# A nanobody against a Thiotrichaceae PilZ domain-containing protein

The surface this nanobody covers is largely hydrophobic. Leucine and phenylalanine side chains from an early strand and loop, a second loop and the helical C-terminal end form a patch, with acidic residues alongside. The target is a PilZ domain-containing protein from Thiotrichaceae, possibly a single domain of it. All structures and binding effects described here are computed, and nothing has been measured.

Target sequence: MENEYPPRPPRKELLFYLNILDEKTHEPLGHLVNLSNEGMMIIITDKLSAFQKGQVKNVSLQLPDFDEFTKKFINLQVEIRWMKPDINPTLYRIGCYFVEINSDDLPIIKQVQDVLGF

Starting nanobody: QVQLVESGGGSVQAGGSLRLSCAASGKNFRIHAAGWFRQAPGKEREGVAALNSIDGTTYYADSVKGRFTVSLDNAKNTVYLQMNSLKPEDTALYYCAALVVRTSPSGRKSLRWYWGQGTQVTVSA

In silico complex, binder last:
């Protein structure tokens, strides 16, 4: 067992376009860019007014239609930590922490990182 | 099944160049993304470079940015790593990996990583 903090593992950059939806309305909010066990970053082209720093949102992560994924969606509660423009000026990046994840979905968060991430 | 075979490894002096190739073969498959990992003796395997075949996005470890270039020839299902300005610390066993989509006769889709056996790159001072 190490005596000091290990380096923070790099976030996994997603190799798939995965939608982020509003949990209640199912309206598309953006798509997932990267993911760790502690949070995620999403990109949006519009609907910036739907996000405020400090806000807690209930969102759904759409999973791709492959045999390896047994669910079509998982629900996540996230806190908006920051918002900033992307290098492409028509896009915005939104950084979030997970506030609450169903414990049954934690393995799926890892699966997304392991299978769909780099 | 999908099989990946690396080639192009070898020995070179510091400052030199090498080009690695990785040919994917099999039936009824498509490469969604592909890349290169490396492992030096006594170290953990690390990601080096990758390419998403759908949008062309590339990813590089900080230690290789500006020196290495990943590319994919979709017609040949072959992934390349051009390595320039090589340094002794680039010495490692280099593995090709591909994230592959396969469709069954029933139309069901699977998604998994396939790995090559590795090709040795040795850079002498």
């Amino acid at each position: 067992m190490e005596n000091e903090y290990p380096p923070r593992p790099p976030r996994k950059e997603l190799l798939f376009y995965l939608n982020i939806l509003d949990e209640k309305t199912h309206e598309p909010l953006g798509h997932l860019v990267n993911l760790s066990n502690e949070g995620m970053m999403i990109i949006i082209t519009d609907k910036l007014s739907a996000f405020q720093k400090g806000q807690v949102k209930n969102v759904s992560l759409q999973l791709p239609d492959f045999d390896e994924f047994t669910k079509k969606f998982i629900n996540l509660q996230v806190e908006i930590r920051w918002m900033k423009p992307d290098i492409n000026p028509t896009l915005y990046r939104i950084g979030c922490y997970f506030v609450e994840i169903n414990s049954d979905d934690l393995p799926i968060i890892k699966q997304v990182q392991d299978v769909l991430g780099f | 099944q999908v099989q990946l075979v690396e080639s192009g490894g070898g020995s070179v002096q510091a400052g030199g160049s090498l080009r690695l190739s990785c040919a994917a073969s099999g039936k009824n498959f498509r490469i969604h993304a592909a890349g290169w990992f490396r492992q030096a003796p006594g170290k953990e395997r690390e990601g080096v470079a990758a390419l998403n075949s759908i949008d062309g996005t590339t990813y590089y470890a900080d230690s290789v940015k500006g020196r290495f270039t990943v590319s994919l020839d979709n017609a040949k299902n072959t992934v390349y790593l051009q390595m320039n300005s090589l340094k002794p610390e680039d010495t490692a066993l280099y593995y090709c990996a591909a994230l592959v989509v396969r469709t069954s006769p029933s139309g069901r889709k699977s998604l998994r990583w396939y790995w090559g056996q590795g090709t040795q790159v040795t850079v002498s001072a």

Numbering runs sequentially along each chain rather than following an antibody scheme. At the start, the binder's CDR1 meets target L15 and F16, while CDR2 and framework F37 cover target E13 to L15 and F118. CDR3 reaches target L15, F16, F66 to E68 and V115. Each round tests a mutation in the incumbent, the best design so far.

## Round 1: A33->F

A33->F in CDR1 ranks far lower than the starting design. The alanine's methyl group rests against target L15, whereas the phenylalanine variant yields no reliable model of the complex. A ring probably needs more room than this spot offers.

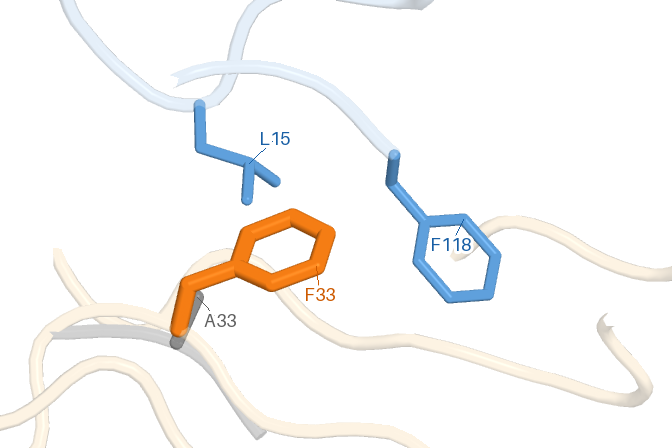
A33->F is overlaid on the earlier design's pose near target L15 and F118, with the old side chain gray, the new one orange and target residues blue. These views use one predicted model apiece and draw its polar contacts as dashes; only those that persist from model to model count as bonds in the text.

## Round 2: L111->N

With L111->N in CDR3, predicted affinity falls sharply. The leucine sits among target F16, F66 and V115, and its backbone hydrogen-bonds to target E68. The variant cannot be placed with confidence, plausibly because a polar amide is a poor partner for those nonpolar side chains.

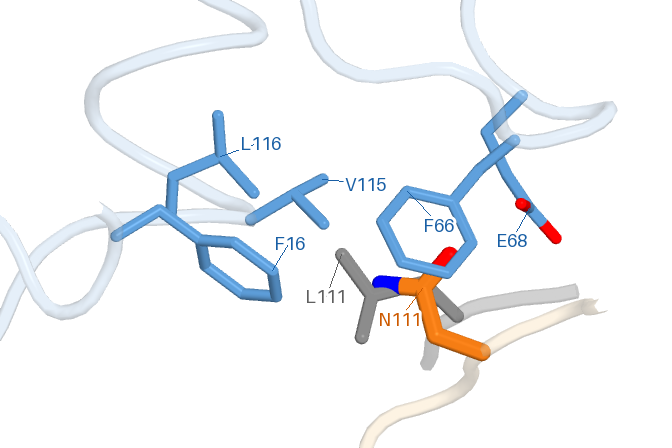
L111->N is overlaid on the earlier design's pose beside target F16, F66, E68, V115 and L116.

## Round 3: A34->M

A34->M in CDR1 comes out ahead in the prediction and becomes the incumbent. Neither residue makes steady contact with the target, so the contacts do not explain the gain. This position usually points into a nanobody's core, where methionine may support the loop better.

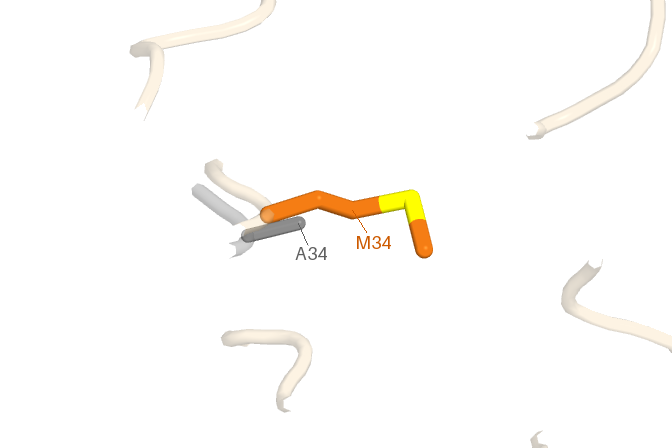
A34->M is shown with no target residue close enough to draw.

## Round 4: H32->W

Computed binding goes up with H32->W in CDR1, and the mutation is carried forward. Histidine touches target F16 and hydrogen-bonds to the backbone of target L15. Tryptophan gives up that bond but spans both F16 and F66.

Nearby, binder N52 and I54 gain contact with target F16, while binder A33 and L99 ease away from target L15. The broad indole ring appears to repay these losses by joining two aromatic parts of the target.

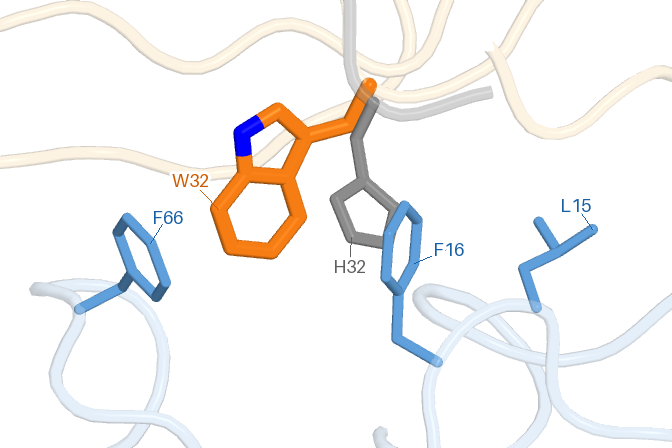
H32->W is shown with target L15, F16 and F66.

## Round 5: I54->F

I54->F in CDR2 leaves predicted affinity about level, and isoleucine stays. Both side chains lie against target F16, so the ring adds no new partner. Either hydrophobic shape seems adequate here.

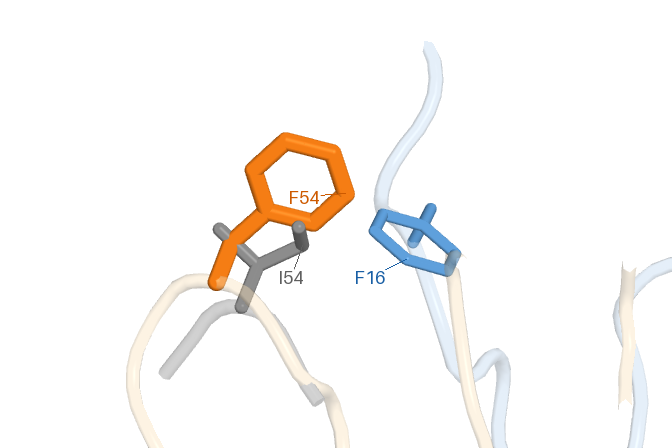
I54->F is shown beside target F16.

## Round 6: A33->F

A33->F, now alongside W32 and M34, brings a large predicted loss. The incumbent's alanine only grazes target L15. Phenylalanine makes fuller contact with it, but binder Y59 loses its hydrogen bond to the backbone of target L14. As in round 1, crowding is a likely cause, with the added bulk disturbing the fit nearby.

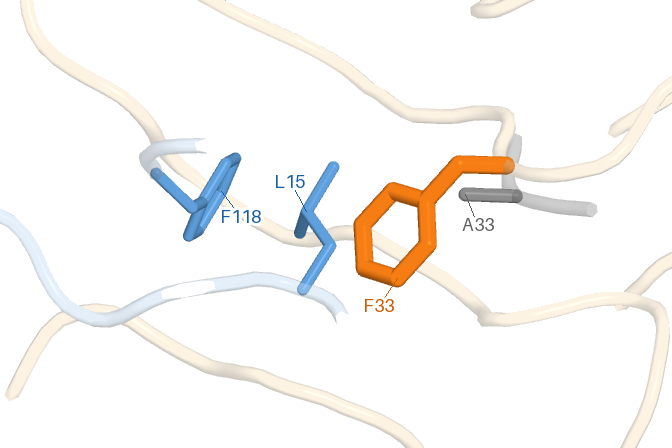
A33->F is shown with target L15 and F118.

## Round 7: V101->E

V101->E in CDR3 ranks about even with the incumbent, which is retained. Glutamate keeps valine's contact with target F66. Its methylene groups may supply that contact while the charge stays in solvent.

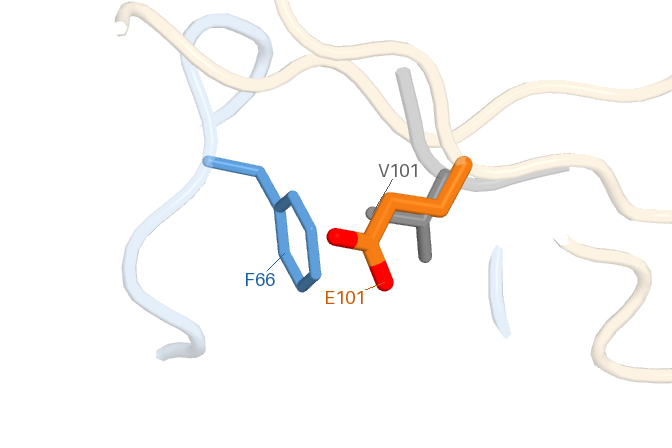
V101->E is shown beside target F66.

## Round 8: L99->H

L99->H in CDR3 comes out far behind in the prediction. Leucine only brushes target L15, F16, V115 and L116, yet with histidine no dependable binding arrangement emerges. These surroundings are entirely nonpolar and probably accommodate a rigid, polar ring badly.

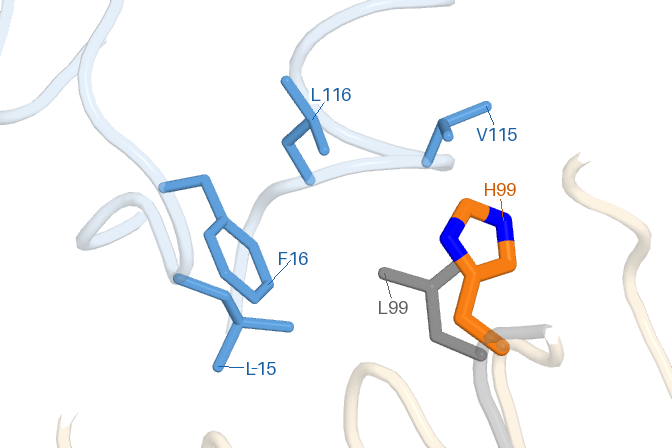
L99->H is overlaid on the earlier design's pose among target L15, F16, V115 and L116.

## Round 9: R108->Q

Computed binding holds roughly steady with R108->Q in CDR3, so the incumbent is unchanged. Arginine lies along target D67 and forms a salt bridge with it, while glutamine hardly reaches it. The charge pair seems to contribute little, as is common where water competes for both partners.

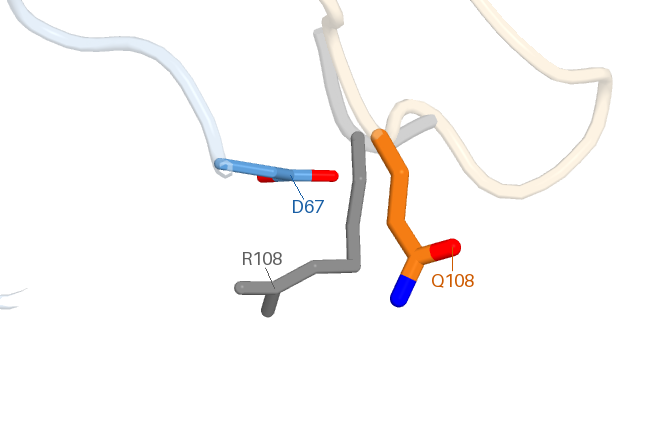
R108->Q is shown beside target D67.

## Round 10: V101->I

Predicted affinity falls with V101->I. Both residues touch target F66, and the contacts give no explanation. Since glutamate is tolerated, shape may matter more than hydrophobicity, with the larger branched side chain less able to adjust than a flexible one.

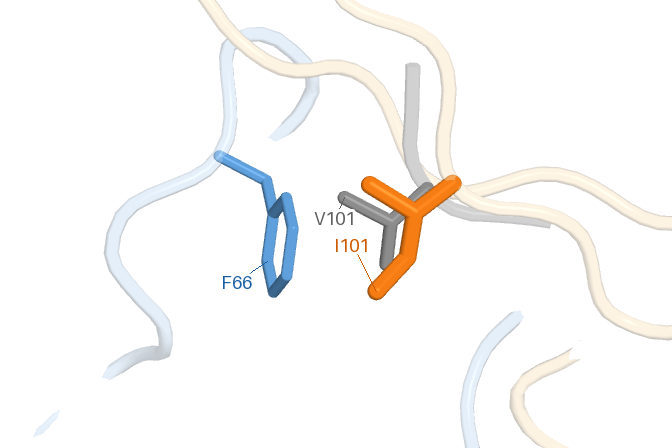
V101->I is shown with target F66.

## Round 11: W32->F

W32->F ranks lower than the incumbent. Phenylalanine retains target F16 but loses F66, and binder W113 loses a hydrogen bond to the backbone of target D114. Like the original histidine, a single ring seems too short to span both target phenylalanines.

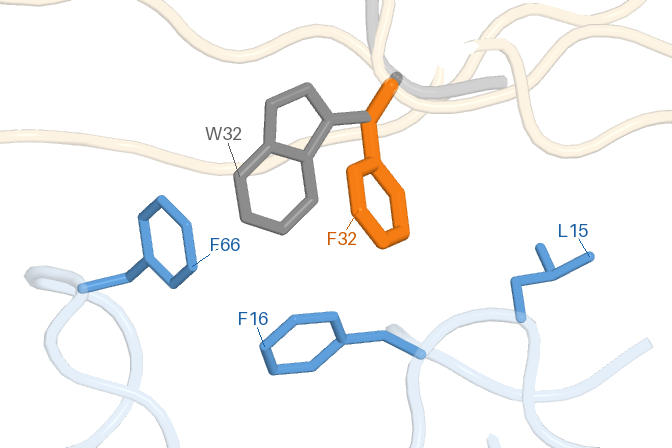
W32->F is shown with target L15, F16 and F66.

## Round 12: L99->Y

With L99->Y, computed binding goes down steeply. Leucine's light contacts with target L15, F16, V115 and L116 give way to a complex that cannot be modelled reliably. Together with histidine, this suggests a confined space that takes an aliphatic side chain better than a ring with a polar group.

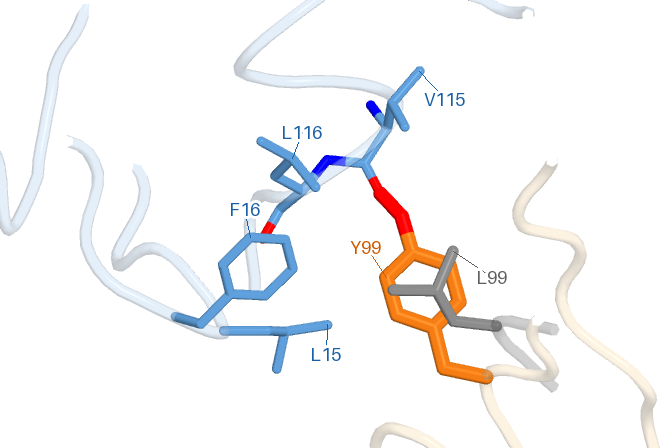
L99->Y is overlaid on the earlier design's pose among target L15, F16, V115 and L116.

## Round 13: L111->I

L111->I gives a predicted gain and becomes the incumbent. Both isomers contact target F66 and V115 and keep the backbone hydrogen bond to target E68, so the contacts do not account for the difference. Branching nearer the backbone may improve the fit or steady CDR3.

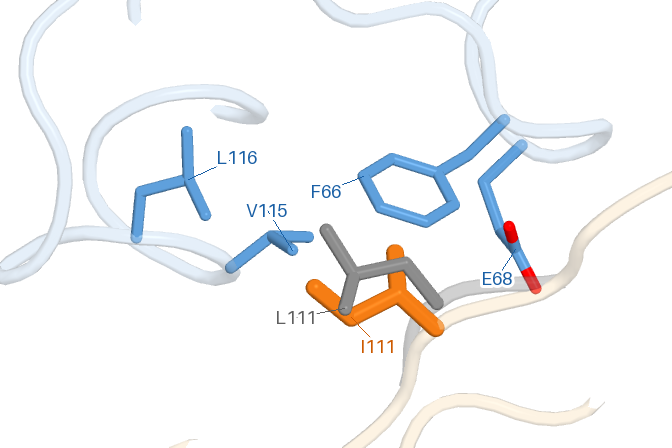
L111->I is shown with target F66, E68, V115 and L116.

## Round 14: I111->S

I111->S comes out behind in the prediction, and isoleucine remains. Serine keeps target F66 and the backbone bond to target E68, and adds another hydrogen bond to E68. Binder S110 also gains contact with target D67, but position 111 loses target V115. The new interactions apparently cannot replace the hydrophobic cover, consistent with the asparagine result.

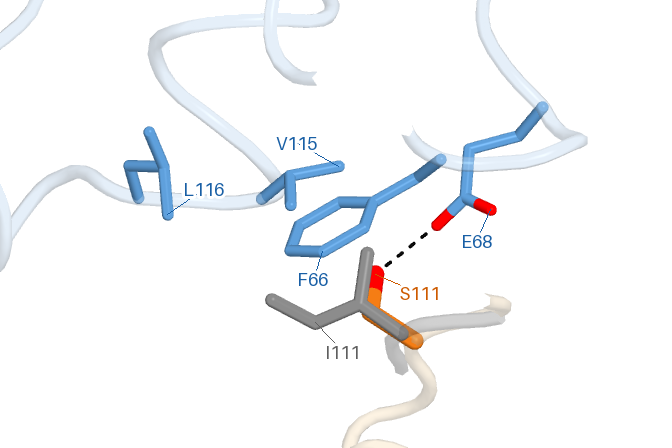
I111->S is shown with target F66, E68, V115 and L116.

## Round 15: V101->I

V101->I, this time alongside I111, ranks lower, so valine stays. Contact with target F66 persists, and binder A33 regains target L15, but binder N52 and I54 both lose target F16. The extra carbon may shift how the nanobody sits, although round 10 shows a loss without those changes.

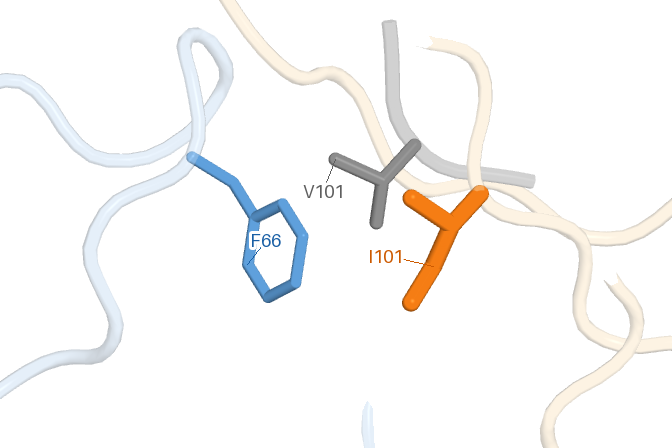
V101->I is shown next to target F66.

## The final design

The best design carries H32->W/A34->M/L111->I. It ranks far higher than the start, and its interface is predicted with confidence.

Final nanobody: QVQLVESGGGSVQAGGSLRLSCAASGKNFRIWAMGWFRQAPGKEREGVAALNSIDGTTYYADSVKGRFTVSLDNAKNTVYLQMNSLKPEDTALYYCAALVVRTSPSGRKSIRWYWGQGTQVTVSA

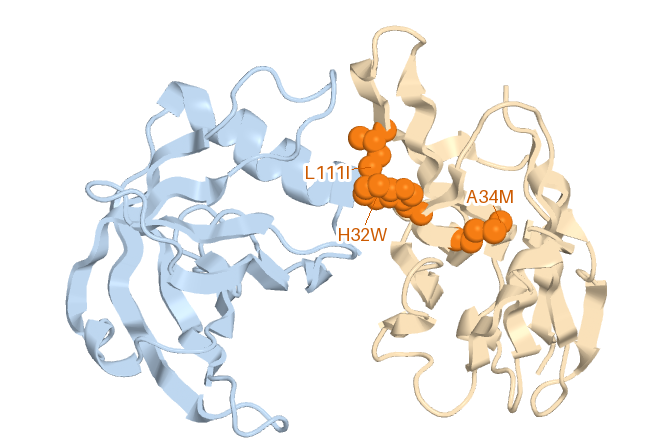
The final complex is shown with the target pale blue, the binder pale orange and the side chains that differ from the start as orange spheres.

## What this target wants from a binder

The predictions favor close hydrophobic cover of target L15, F16, F66, V115 and F118. In the binder, that means a broad tryptophan at 32 to span F16 and F66, and an aliphatic residue at 111, preferably isoleucine, against F66 and V115. They also favor a small residue at 33, leucine at 99 and methionine at 34, which makes no steady target contact.

Several untested binder positions complete the modelled interface. F37, A50 and Y59 cover target F118, while Y59 and W113 flank target L15. Hydrogen bonds to the target's backbone run from Y59 to L14, N52 to L15, K109 to D67, and W113 to D114 and V115.

There is latitude in the binder at 54 (isoleucine or phenylalanine), 101 (valine or glutamate) and 108 (arginine or glutamine). The predictions argue against rings at 33 or 99, polar side chains at 111, a smaller ring at 32 and isoleucine at 101.